# An antibody Fv against a nuclease from Saccharibacter floricola

The surface that this binder covered was a short helix and the loops on either side of it, on a nuclease from Saccharibacter floricola. It was a largely polar patch, with arginines and lysines set among small residues such as glycine and serine. The binder was an antibody Fv, made of VH and VL, and each candidate was a single mutation of the best design so far, which we will call the working design. All structures and effects on binding here came from a prediction model, so they are presumably reasonable guesses rather than measurements.

The target, possibly one domain of the nuclease: MQNKPHPLTIIARKYNITMTPHELETILTEIGLSNSALARHVNRSEGNVRQWRKGVSKIPDDVAEWLREYHYFFQKNPPPQRKG

The starting design: VH: DVQLQESGPSLVKPSQTLSLTCSVTGDSVTSNDWSWIRKFPGNRLEYMGFVDDDGEKEYNPSLKSRISITRDTSKNQYYLDLNSVTTEDTATYYCANLKHDYWGQGTLVTVSA VL: DIVLTQSPATLSVTPGNSVSLSCRASQSVDSNLHWYQQKSHESPRLLIKYASELLSGIPSRFSGSGSGTDFTLSINSVETEDFGMYFCQQPYDDIHTFGGGTKLEIK

Predicted starting complex, target first:
Amino acid sequence: MQNKPHPLTIIARKYNITMTPHELETILTEIGLSNSALARHVNRSEGNVRQWRKGVSKIPDDVAEWLREYHYFFQKNPPPQRKG
Amino acid sequence: DVQLQESGPSLVKPSQTLSLTCSVTGDSVTSNDWSWIRKFPGNRLEYMGFVDDDGEKEYNPSLKSRISITRDTSKNQYYLDLNSVTTEDTATYYCANLKHDYWGQGTLVTVSA
Amino acid sequence: DIVLTQSPATLSVTPGNSVSLSCRASQSVDSNLHWYQQKSHESPRLLIKYASELLSGIPSRFSGSGSGTDFTLSINSVETEDFGMYFCQQPYDDIHTFGGGTKLEIK
Repeated sequence: MQNKPHPLTIIARKYNITMTPHELETILTEIGLSNSALARHVNRSEGNVRQWRKGVSKIPDDVAEWLREYHYFFQKNPPPQRKG
Repeated sequence: DVQLQESGPSLVKPSQTLSLTCSVTGDSVTSNDWSWIRKFPGNRLEYMGFVDDDGEKEYNPSLKSRISITRDTSKNQYYLDLNSVTTEDTATYYCANLKHDYWGQGTLVTVSA
Repeated sequence: DIVLTQSPATLSVTPGNSVSLSCRASQSVDSNLHWYQQKSHESPRLLIKYASELLSGIPSRFSGSGSGTDFTLSINSVETEDFGMYFCQQPYDDIHTFGGGTKLEIK
């Protein structure tokens, strides 16, 4: 396990980069994570997740950091594919 | 550009249903999230809930099943129904879109025997 | 519910002087804290969103600061048009809440 955070986490911390609704949507779509699944992972309501995606409120910093790390891991470790 | 206007009764008796209409001009009721907010005597504001562009609704749990927010796309209106009112529901009611800071003028509803 | 406590309840100021209004949240809301102004017989008007983002068209004498639980709205060199009620609001929780308000009045 690396001792250093993901490069995007470092940049977000240094420049105080809030996750936008567009970035959130991109991540959720690429990972295939539903509103209900995200809500369960972070112990929030589906209503909160919908509000974040619509820009009614900003996604919490800790949830955003977790999503960026999870997305990076997912991209580096894609699911195994059956050969066709 | 975008204007919101509340309409409905100014006096409602206890145990009745409070029904208000918000008329939207300058935007479609199906292209935004539309909220109801109320201001009690003494200046306390309460967020009541909304209906979104997909027709999904979210309500303040303190209002539980008493509240219903609906819309009518043909009239470009959305509605508040608050069942079983008491004198504690006396307030000025606003329709609003909080994301874009659109507000109606507010309408005072008094609940009294 | 997240409780927002505004202080002071009333703030008397002579035009030209500067003031600060406080909003304290019962738990962290990160930067999800907005400031509204409401003058008599008018609807609320958003001044600052996300703690410090001044809306277009709002005078630069208004500013906001804070994160987590402690937030401040500052008005540098208060003008006569600034008197009225000020509310903070949090959209952090799915149950949005407002503070009790601060009345800014002429001294």

Residues are numbered sequentially along each chain, with no antibody numbering scheme. Binder residues carry the label VH or VL.

## The target's helix and the loop that follows it

We begin in CDR-L1 with VL Asp30Asn. The aspartate made a hydrogen bond to the backbone of target Asp61, which also put two negative charges close together. This candidate ranked lower than the starting design, and the complex could no longer be modelled with confidence. Asparagine has nearly the same shape without the repulsion, so the local contacts did not explain the loss.

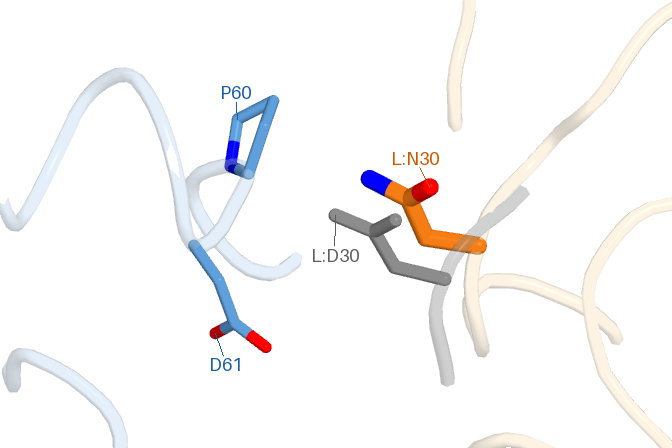
VL Asp30Asn is shown near target Pro60 and Asp61, with the old side chain in gray, the new one in orange and the target's residues in blue. Only one of the repeated predictions is pictured each time, with dashes for its possible hydrogen bonds; a bond that most other predictions lack is treated as absent in the text.

In CDR-H3, VH Lys99Tyr replaced a lysine that was hydrogen-bonded to the backbone of target Lys54. The mutation was expected to hurt, and no reliable binding arrangement emerged. A rigid aromatic ring may have been hard to accommodate where a flexible chain had been.

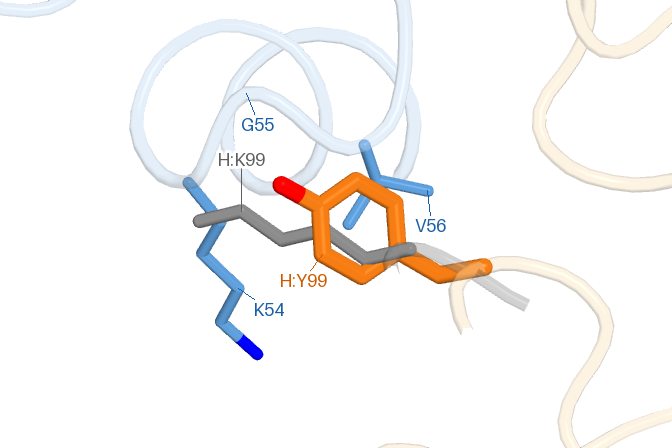
VH Lys99Tyr is shown beside target Lys54, Gly55 and Val56.

VL Asp94Val, in CDR-L3, changed a residue that formed a hydrogen bond with target Ser45 and rested against target Asn48. It came out ahead in the prediction and became the working design. The valine lay against target Gly47, Asn48 and Gln51, along one face of the helix. Nearby, VL Asp93 gained a salt bridge to target Arg44, while hydrogen bonds were lost from the VL Pro91 backbone to target Ser57 and from VL His96 to target Gln51. Burying a carboxylate means stripping away tightly held water, so a small nonpolar group probably suited this close approach better.

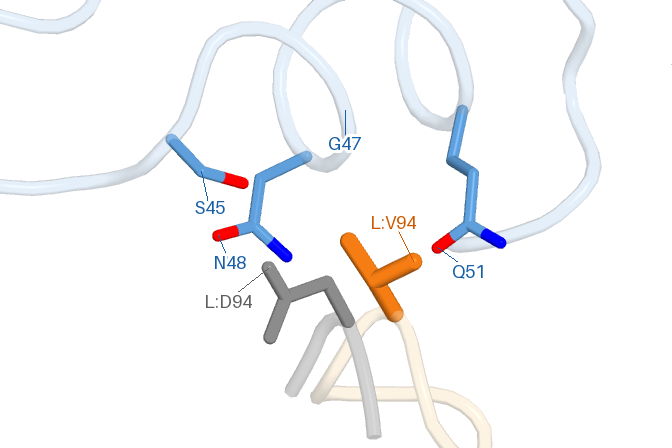
VL Asp94Val appears with target Ser45, Gly47, Asn48 and Gln51.

With that valine in place came VH Lys99Leu. The lysine now touched target Gly55 as well as bonding to the backbone of target Lys54. The candidate scored about level with the working design and was not kept. Leucine gave up the hydrogen bond and leaned on target Val56, suggesting that nonpolar contact could stand in for the polar one.

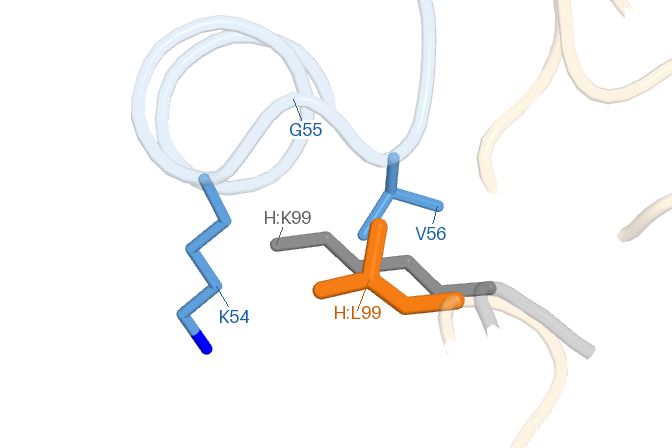
VH Lys99Leu is drawn with target Lys54, Gly55 and Val56.

Back in CDR-L1, VL Asn32Asp altered an asparagine that lay against target Lys58 and hydrogen-bonded to its backbone. This ranked far lower, and the Fv had no dependable placement on the target. An acid beside a lysine can look attractive, but the hydrogen bond had been to the main chain. If the amide was donating to a carbonyl oxygen, aspartate would have removed the donor and set oxygen against oxygen.

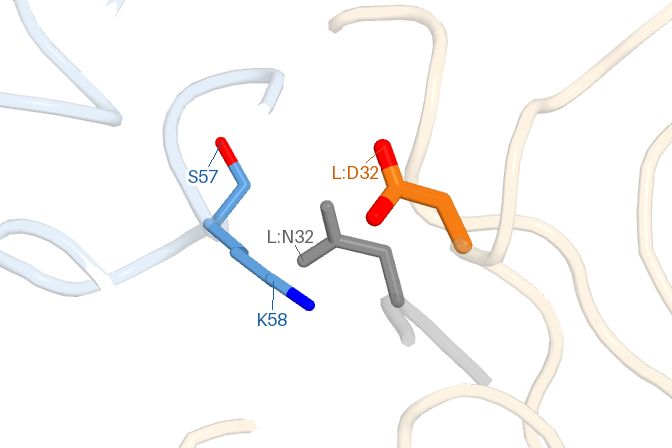
VL Asn32Asp is shown next to target Ser57 and Lys58.

VH Lys99Gly removed altogether the side chain that reached target Lys54 and Gly55. It scored below the working design. Glycine kept no consistent contact with the target, so presumably nothing made up for the lysine, and the loop may also have become looser.

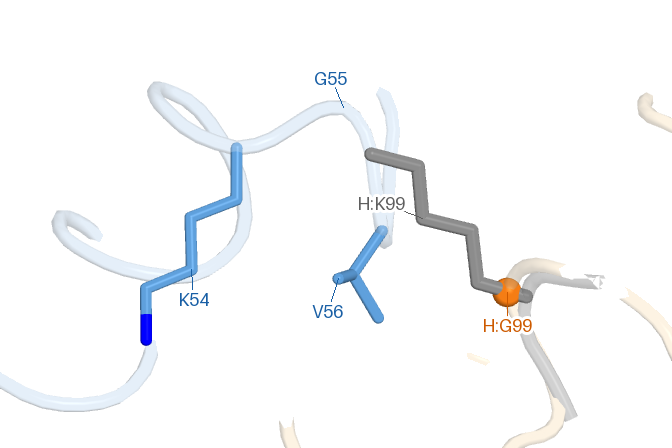
VH Lys99Gly appears opposite target Lys54, Gly55 and Val56.

VH Lys99Pro exchanged the same lysine, with the same contacts, for a ring that constrains the backbone. In the prediction it came out behind. Proline only grazed target Val56. New contacts formed between VH Glu56 and target Arg50, VH Leu98 and target Val56, and VL Asp30 and target Asp61, but VL Val94 lost touch with target Gln51. Taken together, the variants suggested that VH position 99 needed some reach and flexibility, without the bulk of an aromatic ring.

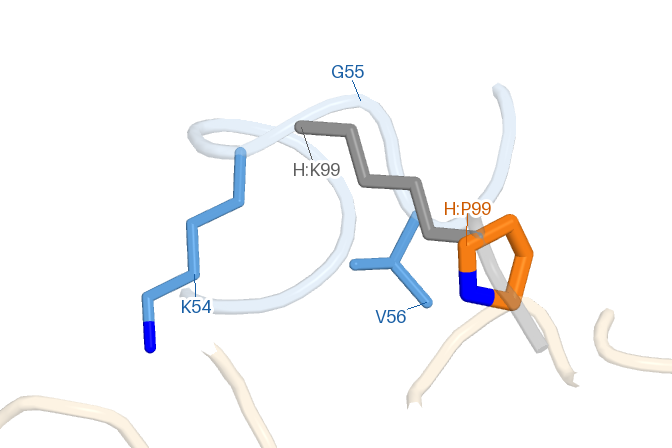
VH Lys99Pro is shown with target Lys54, Gly55 and Val56.

## Around target Arg44 and Gln51

VL Asp93Glu lengthened by one carbon the CDR-L3 acid that formed a salt bridge with target Arg44. The ranking was essentially unchanged, and the aspartate stayed. Glutamate merely brushed target Arg44, Asn48 and Gln51, while VH Lys99 picked up contact with target Val56. The salt bridge may therefore have been worth little, as is common for charge pairs exposed to water.

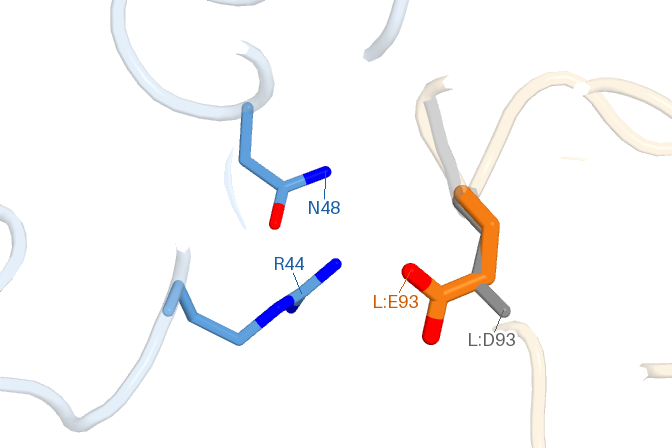
VL Asp93Glu is drawn near target Arg44 and Asn48.

Next door, VL Tyr92Thr replaced a tyrosine that hydrogen-bonded to target Arg44 through both backbone and side chain, and pressed against that arginine and target Pro60. The candidate scored far below the working design, with no trustworthy model of the complex. Threonine keeps a hydroxyl, but it was probably too short to span these two parts of the target as the ring had done.

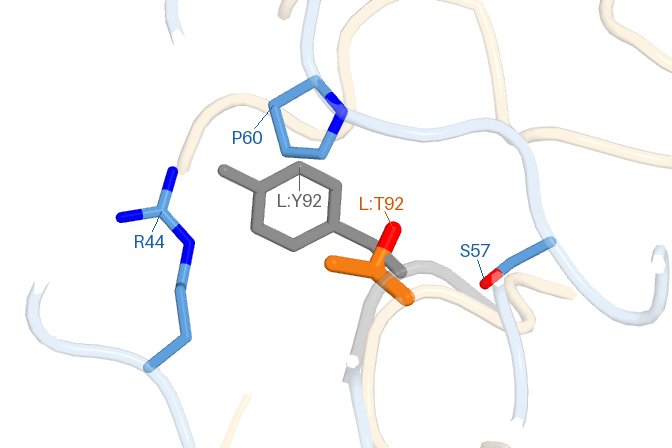
VL Tyr92Thr appears among target Arg44, Ser57 and Pro60.

In CDR-H2, VH Phe50Leu changed a residue that made only glancing contact with target Gln51. It ranked lower. Leucine had no lasting contact with the target. The hydrogen bonds from VL Pro91 to target Ser57 and from VL His96 to target Gln51 returned, and the salt bridge from VL Asp93 to target Arg44 disappeared. Since a VH mutation shifted VL contacts, the phenylalanine may have helped to position the neighbouring loops.

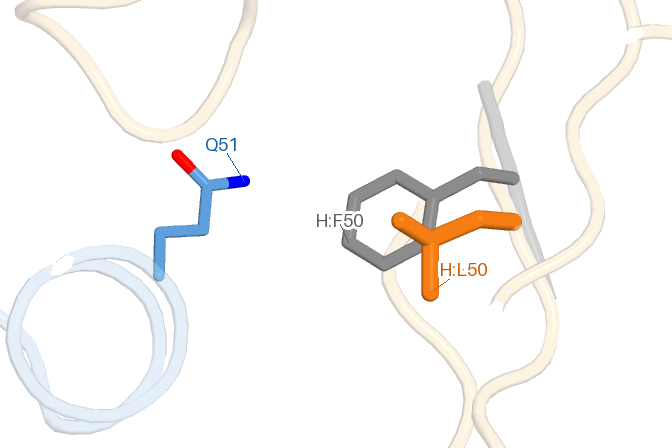
VH Phe50Leu is shown beside target Gln51.

## VL and the stretch from target Ser57 to Asp61

VL Asp30Lys reversed the charge of the aspartate, which in the working design touched target Pro60 and still bonded to the backbone of target Asp61, close to its negative charge. It came out far behind in the prediction, and the binding position became uncertain. Simple charge pairing would have suggested the opposite. With neutral asparagine also unfavorable, the negative charge may have mattered on this generally basic patch, although the contacts did not establish that.

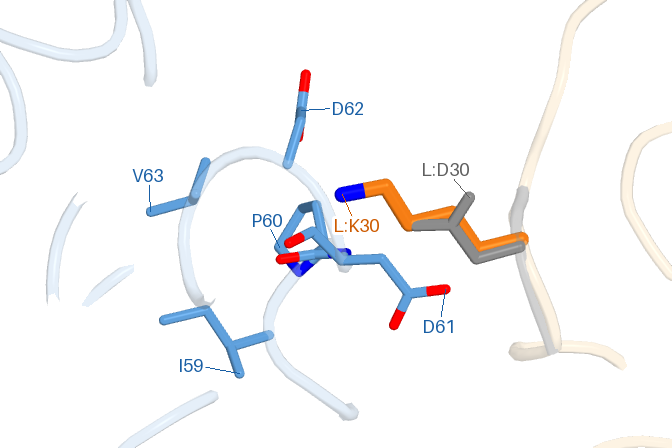
VL Asp30Lys is laid onto the earlier design's pose, with target Ile59, Pro60, Asp61, Asp62 and Val63.

In CDR-L2, VL Tyr50Gln put a flexible amide in place of a ring that rested on target Lys58. The change was expected to hurt. Glutamine still lay against that lysine, VH Lys99 gained contact with target Val56, and VL His96 regained its hydrogen bond to target Gln51. Even so, a narrow polar side chain probably covered the lysine's hydrocarbon stem less well than a flat ring.

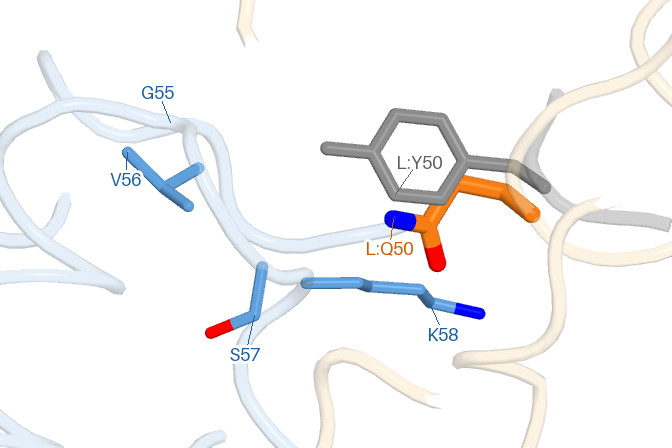
VL Tyr50Gln is drawn with target Gly55, Val56, Ser57 and Lys58.

VL Asn32Gln extended the amide that sat against target Lys58 and bonded to its backbone. This candidate scored below the working design. Glutamine preserved both interactions, but VL Tyr92 no longer lay against target Arg44, nor VL Val94 against target Gln51. Meanwhile, VH Glu56 met target Arg50, and VH Glu58 touched target Gly47 and bonded to its backbone. The extra length seemed to keep the local bond at the price of shifting the Fv.

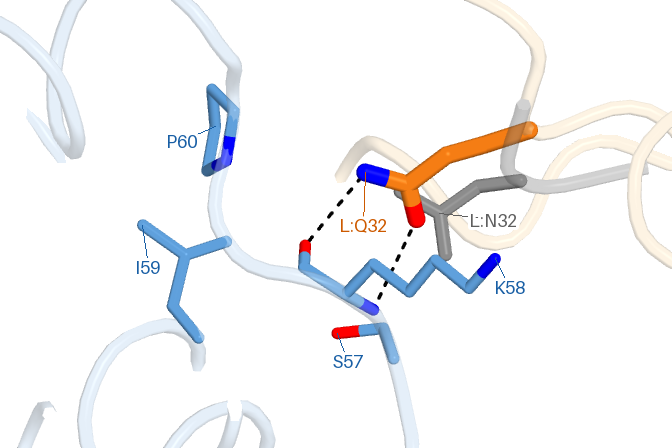
VL Asn32Gln appears alongside target Ser57, Lys58, Ile59 and Pro60.

VL Tyr50Trp exchanged the tyrosine lying on target Lys58 for tryptophan. It ranked higher and was carried forward together with VL Val94. The indole covered target Ser57 as well as Lys58. Set beside the glutamine result, this suggested that broad aromatic surface was what suited this stretch of loop.

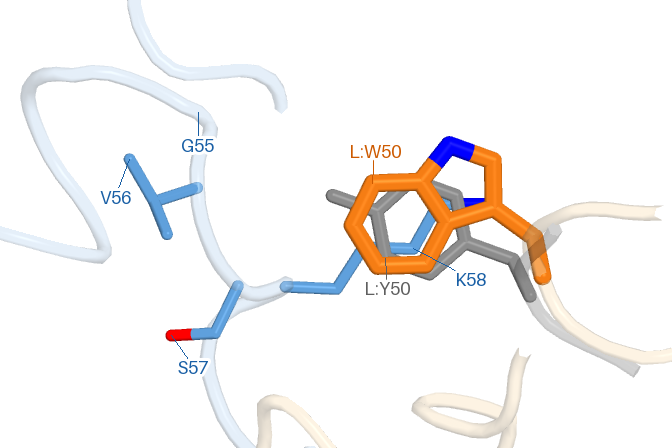
VL Tyr50Trp is shown against target Gly55, Val56, Ser57 and Lys58.

VL Asn32Asp was then tried on this new working design, where the asparagine touched both target Ser57 and Lys58 and bonded to the latter's backbone. It was expected to hurt greatly, and again the complex could not be placed reliably. The likely need for a hydrogen-bond donor had apparently survived the change at VL position 50.

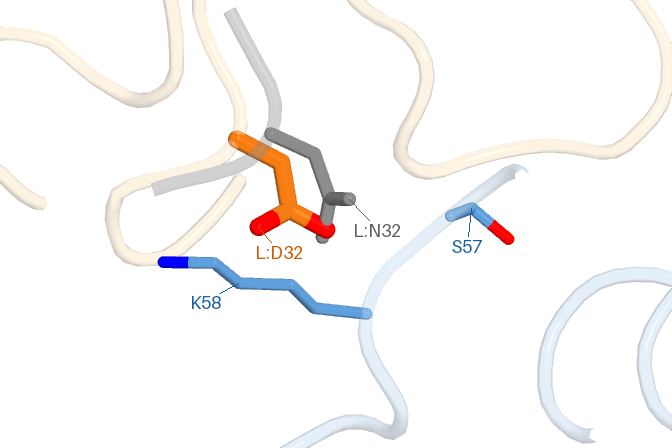
VL Asn32Asp is drawn with target Ser57 and Lys58.

## CDR-H2 and the start of the target's helix

VH Glu56Tyr changed a glutamate that had no persistent contact with the target in the working design. The candidate came out ahead in the prediction and was kept. Tyrosine settled against target Glu46, Gly47 and Arg50 and hydrogen-bonded to the backbone of that glycine. Around it, VH Asp54 gained a salt bridge to target Arg50, and VH Glu58 formed hydrogen bonds to target Ser45 and the backbone of target Gly47. VL Tyr92 lost its backbone hydrogen bond to target Arg44. Having no side chain, the glycine probably left room for a ring to lie close against the helix.

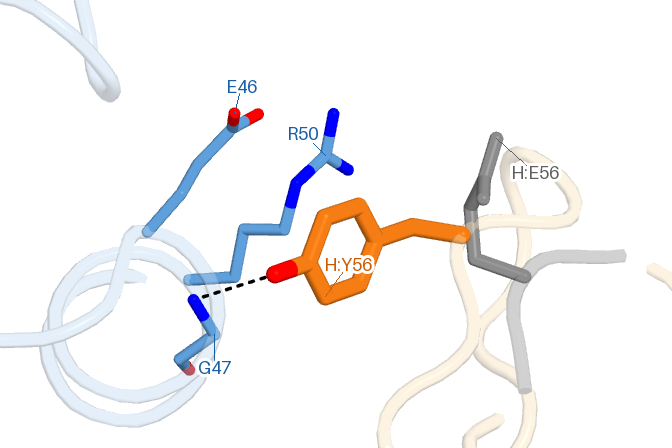
VH Glu56Tyr appears with target Glu46, Gly47 and Arg50.

## The whole interface

The best design overall combined VL Asp94Val, VL Tyr50Trp and VH Glu56Tyr. It ranked far higher than the starting design, and its interface was predicted with confidence.

The final design: VH: DVQLQESGPSLVKPSQTLSLTCSVTGDSVTSNDWSWIRKFPGNRLEYMGFVDDDGYKEYNPSLKSRISITRDTSKNQYYLDLNSVTTEDTATYYCANLKHDYWGQGTLVTVSA VL: DIVLTQSPATLSVTPGNSVSLSCRASQSVDSNLHWYQQKSHESPRLLIKWASELLSGIPSRFSGSGSGTDFTLSINSVETEDFGMYFCQQPYDVIHTFGGGTKLEIK

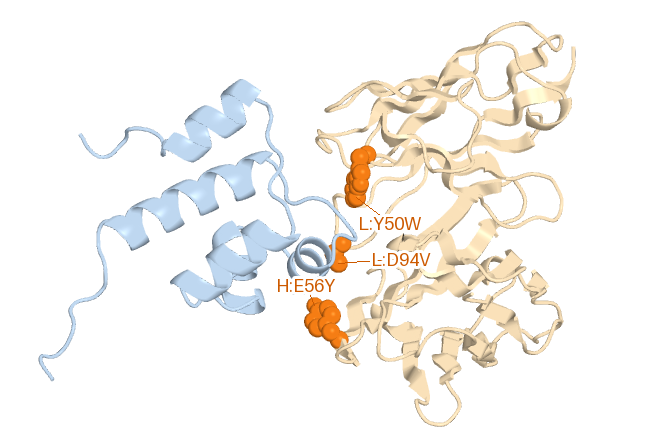
The whole final complex is shown with the target in pale blue, the binder in pale orange and the side chains that differ from the start as orange spheres.

So what did this target want from a binder? In the modelled complex, acids met the basic side of the helix: VH Asp33, Asp52 and Asp53 paired with target Lys54, and VH Asp52 and Asp54 with target Arg50. None of those acids was mutated, so their individual worth remained untested.

Around them, the predictions favored close-fitting nonpolar and aromatic surface. That meant valine at VL 94 and tyrosine at VH 56 against the helix near target Gly47, tryptophan at VL 50 over target Ser57 and Lys58, and tyrosine at VL 92 between target Arg44 and Pro60. They also favored short polar side chains facing the target's backbone, specifically aspartate at VL 30 and asparagine at VL 32. There was more latitude at VH 99, where lysine or leucine served, and at VL 93, which accepted either acid.

The predictions argued against giving up the rings at VL 50, VL 92 and VH 50, lengthening the amide at VL 32, neutralizing VL 30, or putting glycine, proline or tyrosine at VH 99. They also weighed heavily against choosing a charge simply to complement the nearest target side chain, as with lysine at VL 30 or aspartate at VL 32, where the existing hydrogen bond was to the target's backbone.